# Substitutions in a minibinder against a Down syndrome cell adhesion molecule-like protein

The target is the Down syndrome cell adhesion molecule-like protein of *Trichonephila clavata*.

Target sequence: MAVSWFALSMILFTPSLSLNDVPQIGPFNFPGNIDVGMRASVQCAVMTGEPPFQFSWFKDGHKLADPHGISIGNFGDFISNLIISKVDANSNGNYTCKVSNSAGFDERSAVLSVKGVY

Starting binder sequence: DFNEDFTEEELEQIFESFFIYFYNRGGRDVEEFLEFFEKYVDFSEEMKERIRERFEYLLEEYEQ

In silico complex, binder last:
Amino acid sequence: MAVSWFALSMILFTPSLSLNDVPQIGPFNFPGNIDVGMRASVQCAVMTGEPPFQFSWFKDGHKLADPHGISIGNFGDFISNLIISKVDANSNGNYTCKVSNSAGFDERSAVLSVKGVY
Amino acid sequence: DFNEDFTEEELEQIFESFFIYFYNRGGRDVEEFLEFFEKYVDFSEEMKERIRERFEYLLEEYEQ
Repeated sequence: MAVSWFALSMILFTPSLSLNDVPQIGPFNFPGNIDVGMRASVQCAVMTGEPPFQFSWFKDGHKLADPHGISIGNFGDFISNLIISKVDANSNGNYTCKVSNSAGFDERSAVLSVKGVY
Repeated sequence: DFNEDFTEEELEQIFESFFIYFYNRGGRDVEEFLEFFEKYVDFSEEMKERIRERFEYLLEEYEQ
């Protein structure tokens, strides 16, 4: 498909408050084949966007305000790691990281499935 | 503290995320990267040399 002069000009003159200022989260996945008692972790890292950033973690749609058995370690103001040192049946779920700034937000979800439990 | 709770694979992922963040903001100089990273972690001289080597490798990968 050929890019027209008008389409190219639009890209070059987009406002500075475009998608480049909104946070973008990088790859967000748990390792596969996690058995009971193993460690599970996932990194929520901002690849682009303007600081400061606010991180929020959710499990199955509920905010993790006081996460039992879950460690959240922040690094460098643009990385937040969710760590479960020893997974069990209660660790199963859909985990979401939401990152916001004054320009907007992004969010990513990953399902943790612990093998050997329901 | 940070190293206490992270595996080697998690630390490598953190390093690469620091690199990508720095790179996406136009950062290309390894000594500027070290200054940026050192806001959060103190490094021995031996570790700084490993960081320089790893930075140059990633820079080459991202520059093609």

All structures and binding outcomes here are computed predictions, not measurements.

## Round 1

Binder E10, in helix 1, forms a salt bridge with target R39 and a hydrogen bond with target S41. Is the predicted effect of E10R on affinity enhancing, neutral or detrimental?

Strongly detrimental. No reliable binding pose emerges, and the starting design remains the reference. Reversing the charge probably turns attraction to target R39 into repulsion.

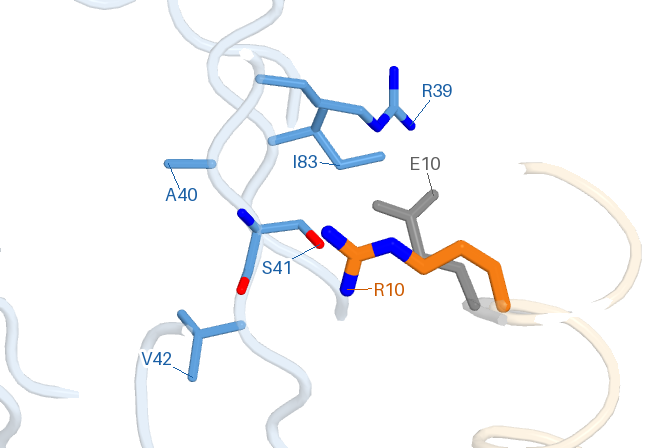
E10R overlaid on the reference pose, with the old side chain gray, the new one orange, and target residues including R39 and S41 blue. The close-ups each come from a single predicted structure, whose polar contacts are dashed; some don't hold up in repeat predictions, and the text doesn't count them.

## Round 2

Binder loop residue D5 makes a backbone hydrogen bond to target R39, the partner of binder E10. Is D5K+E10L predicted to weaken or strengthen the binder's grip?

To weaken it greatly, leaving the binder's placement uncertain. Leucine cannot form the salt bridge, and lysine brings positive charge near target R39, so either could contribute.

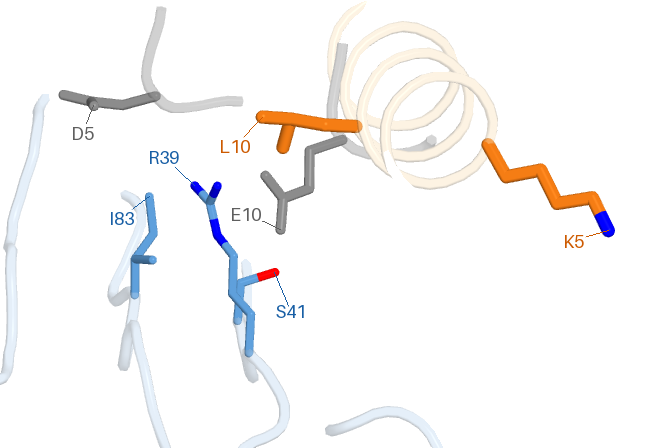
D5K+E10L beside target R39, S41 and I83.

## Round 3

Binder E10 pairs with target R39, while binder S17 hydrogen-bonds to target Q43 and rests against I79. What would you expect E10D+S17D to do to binding?

Probably weaken it severely, as no convincing complex is predicted. Aspartate may be too short at position 10, or its charge may be costly beside the hydrophobic target I79.

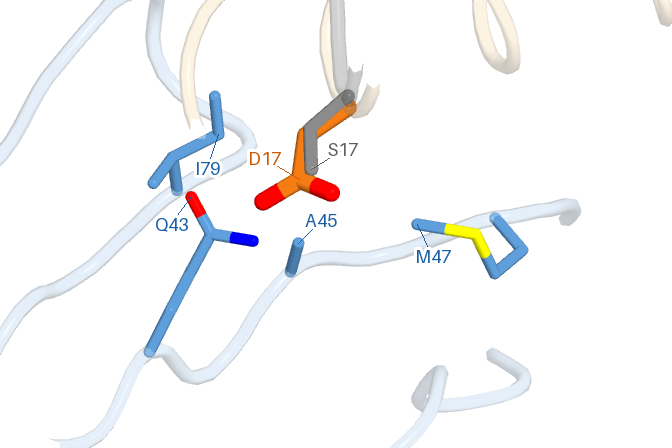
S17D overlaid on the reference pose, near target Q43, M47 and I79.

## Round 4

In helix 1, binder Y21 lies against target F53 and F78. Binder N24 hydrogen-bonds to the target M47 backbone and touches T48. How would you classify the predicted effect of Y21M+N24S on affinity?

Strongly detrimental, with no dependable pose. Losing the aromatic ring, shortening the hydrogen-bonding side chain, or both could be responsible.

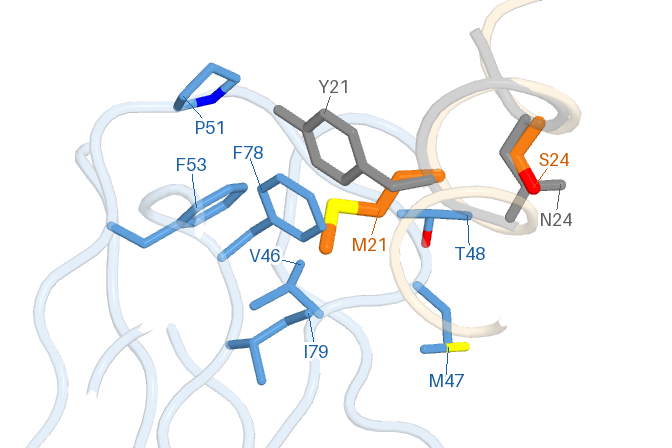
Y21M+N24S overlaid on the reference pose, near target M47, T48, F53 and F78.

## Round 5

Does Y21M alone, replacing the ring that meets target F53 and F78, weaken or strengthen the modelled grip?

It weakens it. Methionine touches target M47 and F78 but misses F53. Binder N24 also loses target M47 and T48, and binder S17 loses target I79, suggesting that the ring helps seat the helix. The milder loss compared with round 4 implies that N24S adds harm there.

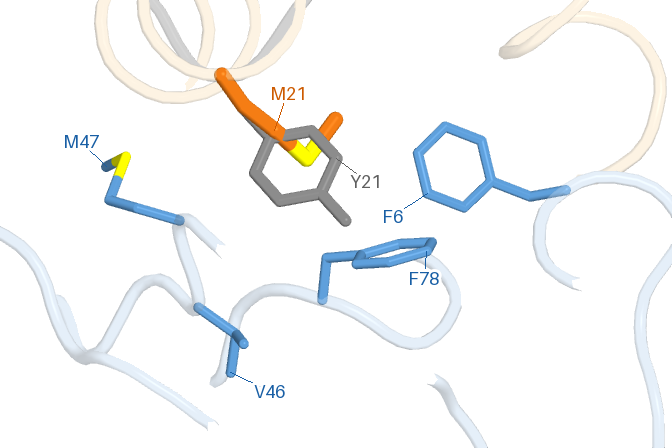
Y21M near target V46, M47 and F78, with the old binder overlaid on the new pose.

## Round 6

In helix 1, binder Q13 touches target Q43, and binder F18 nestles among target F75, G76, F78 and I79. What, if anything, should Q13Y+F18Q do to predicted binding?

It should weaken it. Binder Y13 keeps target Q43 and hydrogen-bonds to the P27 backbone, while binder Q18 retains only target F78 and I79. Binder I14 and Y21 gain contacts, but S17 loses its own. A polar amide in a hydrophobic patch may be the cost, though neither substitution is tested alone.

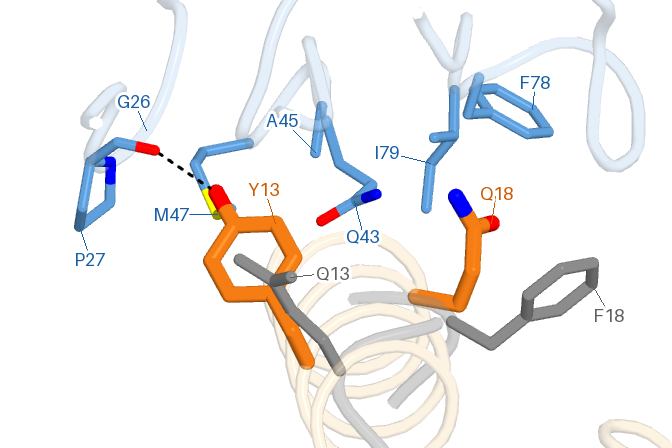
Q13Y+F18Q with target P27, Q43, F78 and I79.

## Round 7

Binder S17 meets target Q43 and I79. In helix 2, binder Y40 touches target G76 and hydrogen-bonds to D77. Is S17T+Y40S enhancing, neutral or detrimental for predicted affinity?

Strongly detrimental: the binder cannot be placed reliably. Threonine's extra methyl may crowd the interface, and serine probably lacks tyrosine's reach.

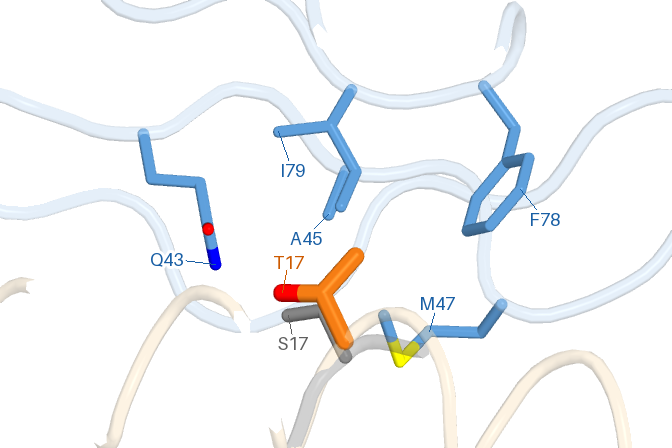
S17T overlaid on the reference pose, near target Q43, A45 and I79.

## Round 8

Binder D5 bonds through the backbone to target R39, and binder F18 contacts target F75, G76, F78 and I79. Does D5N+F18A loosen or tighten the predicted grip?

It tightens it, and this variant becomes the reference. Binder N5 keeps the backbone bond, while A18 touches only target F78. Binder R25 gains target P51, although binder S17 and V41 lose target I79 and F75, respectively. The contacts do not readily explain the gain, which could come from either substitution.

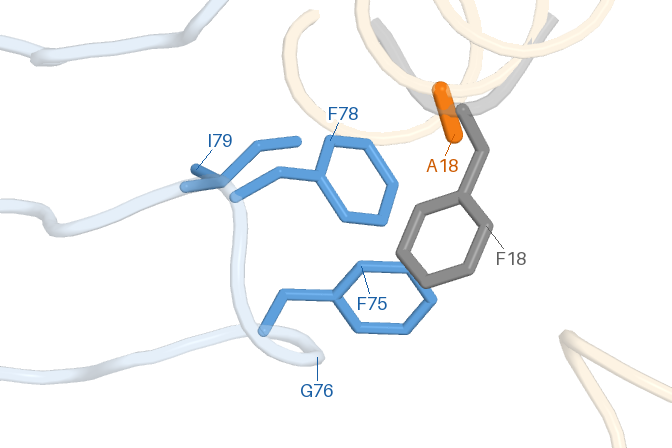
F18A with target F75, G76, F78 and I79.

## Round 9

In the new reference, binder I20 leans on target M47, and binder Y21 on target V46, F53 and F78. What would you expect I20V+Y21F to do to binding strength?

Probably nothing, so the reference stands. Both positions keep their partners, though binder N24 loses target T48. The ring at position 21 appears to matter more than its hydroxyl.

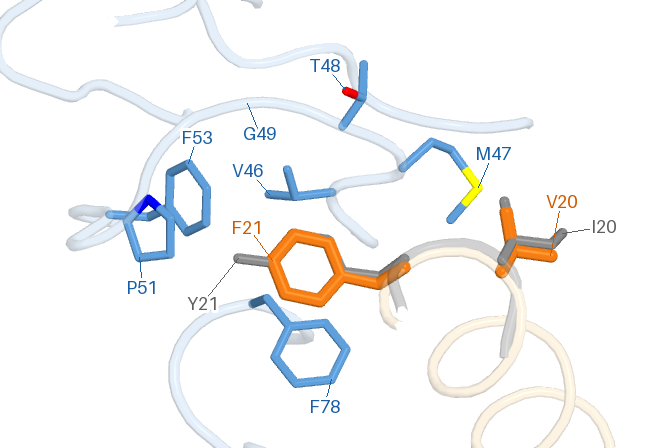
I20V+Y21F with target V46, M47, F53 and F78.

## Round 10

Binder I14, in helix 1, sits against target F75 and I79. How would you classify the effect of I14F on computed affinity?

Detrimental. Phenylalanine keeps those partners and adds target Q43 and N81, but binder F2, F6 and Q13 lose their packing against target F75, N81 and Q43, respectively. The larger ring seems to displace its neighbours.

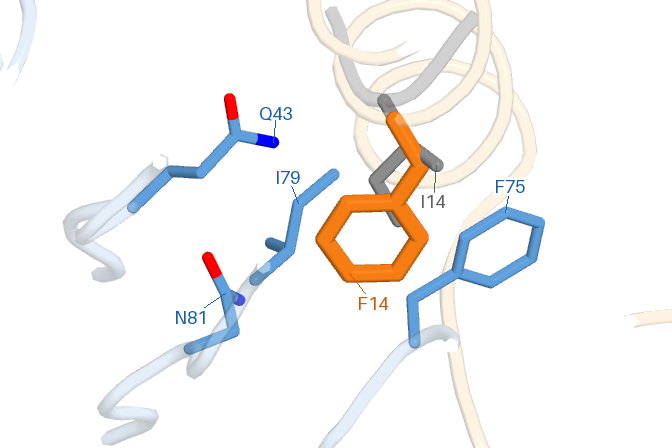
I14F with target Q43, F75, I79 and N81.

## Round 11

Binder Y21 contacts target V46, F53 and F78. Is Y21L predicted to weaken or strengthen the hold on the target?

To weaken it. Leucine touches target T48 and F78 but gives up V46 and F53, even as binder S17 gains target I79. As with methionine, hydrophobicity alone seems a poor replacement for an aromatic ring's shape and reach.

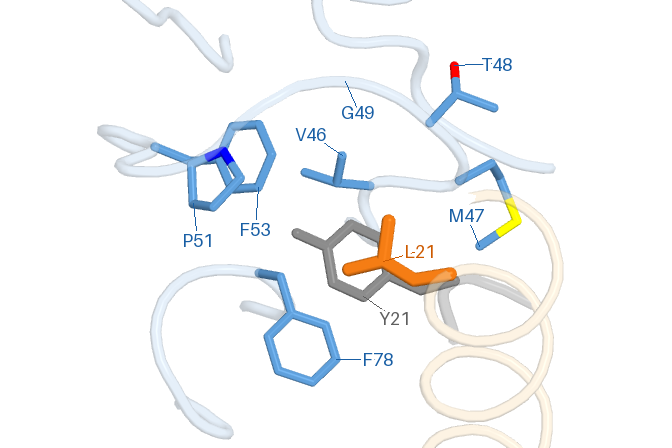
Y21L with target V46, T48, F53 and F78.

## Round 12

Binder E10 engages target R39 and S41, and binder A18 touches target F78. What change in binding, if any, would you expect from E10Y+A18Q?

Probably a large loss, with no trustworthy pose. Tyrosine removes the charge that pairs with target R39, and glutamine puts a polar group by an aromatic surface. Both are plausible causes.

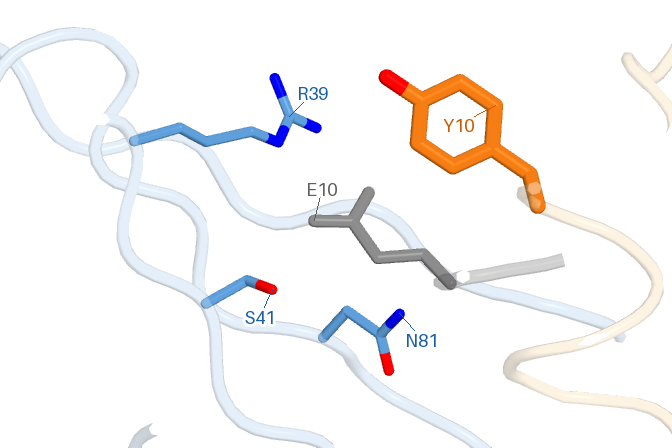
E10Y overlaid on the reference pose, near target R39, S41 and N81.

## Round 13

Binder F37, in helix 2, rests on target F75. Is F37M enhancing, neutral or detrimental for modelled affinity?

Enhancing, and F37M joins the reference. Methionine keeps the contact with target F75, and binder V41 regains it, although binder R25 loses a salt bridge to target E50. A flexible side chain may let its neighbours fit better around the target's ring.

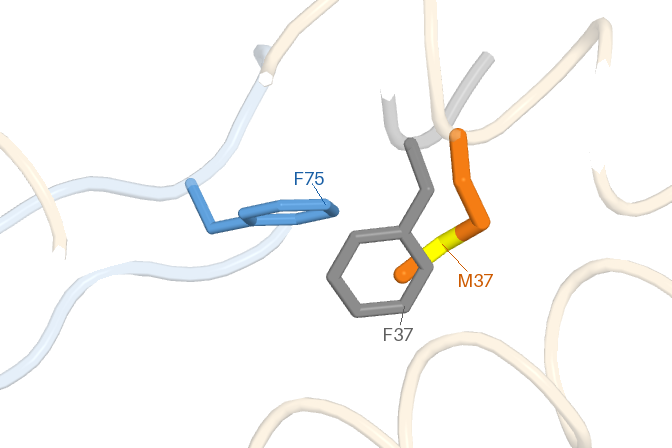
F37M beside target F75.

## Round 14

Binder loop residue F6 touches target G73, N81 and I83. Binder S17 hydrogen-bonds to target Q43 and, in this reference, touches I79. Does F6Y+S17G weaken or strengthen the predicted grip?

It strengthens it, and both substitutions carry forward. Binder Y6 keeps only target I83, binder G17 merely grazes target Q43 and I79, and binder I14 loses target I79. These thinner contacts do not explain the gain. Glycine might ease a tight fit against the target's strands, but its effect is not isolated.

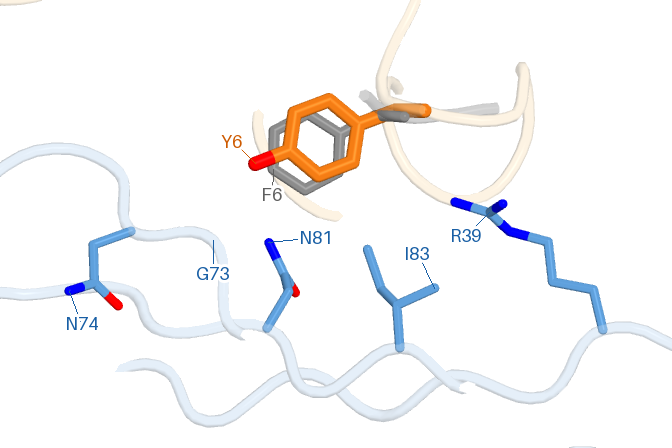
F6Y with target G73, N81 and I83.

## Round 15

Binder loop residues Y6 and V41 touch target I83 and F75, respectively. What would you expect Y6E+V41A to do to binding?

Probably nothing, and the reference is retained. Glutamate only brushes target R39, and alanine scarcely reaches target F75. The old loop contacts therefore seem dispensable, unless opposing effects cancel.

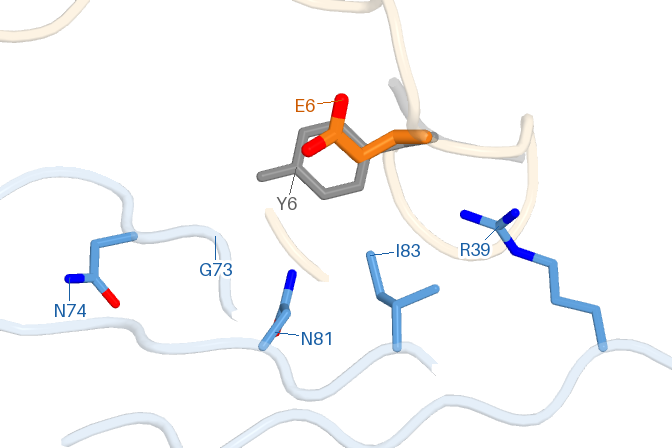
Y6E with target R39, N81 and I83.

## Round 16

Binder I20 lies against target M47. How would you classify the predicted effect of I20L on affinity?

Neutral, so the reference keeps I20. Leucine meets target M47 just as valine does in round 9, suggesting that this contact accepts various aliphatic shapes.

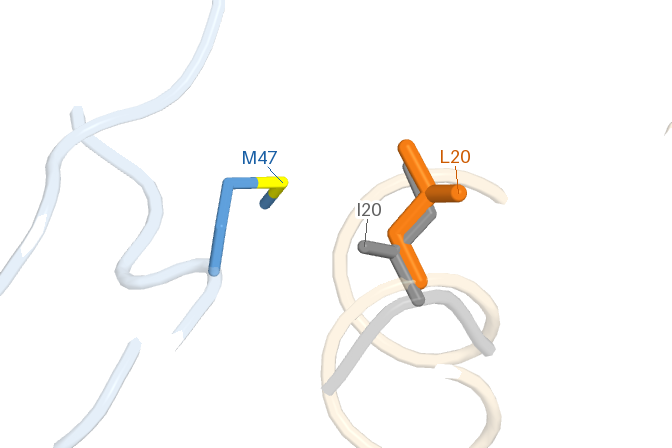
I20L beside target M47.

## Round 17

Binder loop residue T7 rests against target R39, while binder E10 bonds to target R39 and S41. Does T7Y+E10M loosen or tighten the modelled grip?

It loosens it greatly. Neither new residue holds a stable target contact. Binder N5 loses target R39 and binder F2 loses target F75, though binder I14 regains target I79. Loss of the salt bridge is a likely cause, and the bulky tyrosine may add to it.

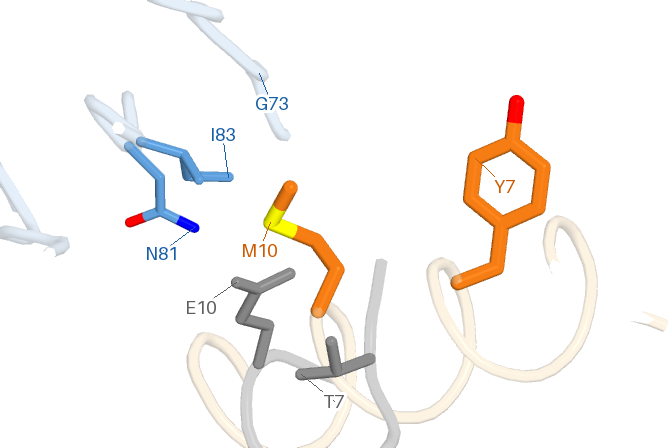
T7Y+E10M near target G73, N81 and I83, with the old binder overlaid on the new pose.

## Round 18

Binder Y6 touches target I83. Binder R25, in helix 1, hydrogen-bonds to the backbone of target M47 and G49 and lies along T48. What should Y6F+R25E do to predicted binding?

It should weaken it. Binder F6 recovers target G73 and N81, and binder Y21 gains target V46 and a bond to the G49 backbone, but binder E25 hardly reaches that loop. Glutamate cannot donate hydrogen bonds to backbone carbonyls as arginine does, which may explain the loss, though Y6F could contribute.

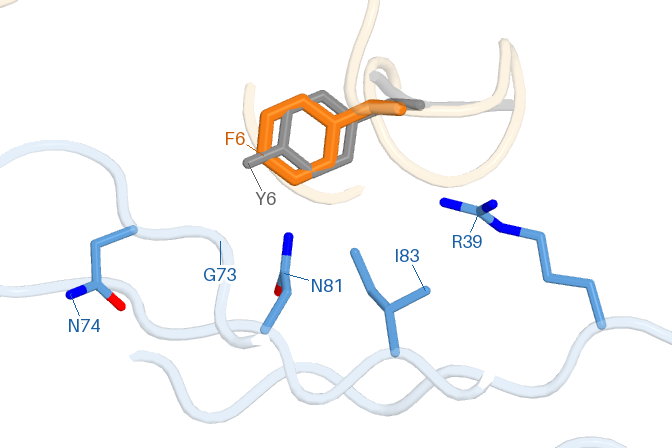
Y6F with target G73, N81 and I83.

## The resulting design

The best design comes from round 14 and carries D5N+F6Y+S17G+F18A+F37M. It is predicted to bind far better than the start, with a confidently modelled interface.

Final binder sequence: DFNENYTEEELEQIFEGAFIYFYNRGGRDVEEFLEFMEKYVDFSEEMKERIRERFEYLLEEYEQ

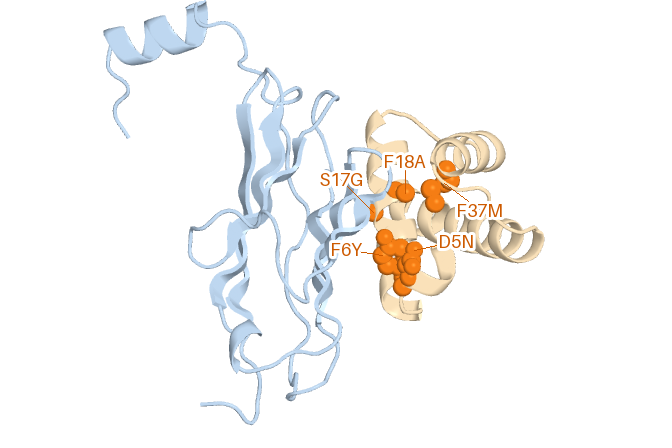
The final complex, with the target pale blue, the binder pale orange, and side chains that differ from the start as orange spheres.

## What this target wants from a binder

The predictions favor glutamate at binder position 10, facing target R39 and S41. Every variant that replaces it fares far worse, although only E10R is tested alone. They also favor an aromatic ring at binder position 21, against target F53 and F78, over leucine or methionine. Paired substitutions suggest keeping the hydrogen-bond donors at binder N24 and R25 for the target loop from M47 to G49.

Around target F75, F78 and I79, the predictions favor hydrophobic side chains of modest bulk: isoleucine at binder position 14 and methionine at 37 each outperform phenylalanine. Binder F2, F36 and Y40 add aromatic contacts to this patch. Glycine at 17 and alanine at 18 appear in improved pairs, whereas aspartate or threonine at 17 and glutamine at 18 appear only in poorer ones.

Binder positions 6, 20 and 41 look more tolerant. The predictions favor varying these while avoiding loss of the salt bridge, the ring at 21 or the hydrogen bonds to the target's loop.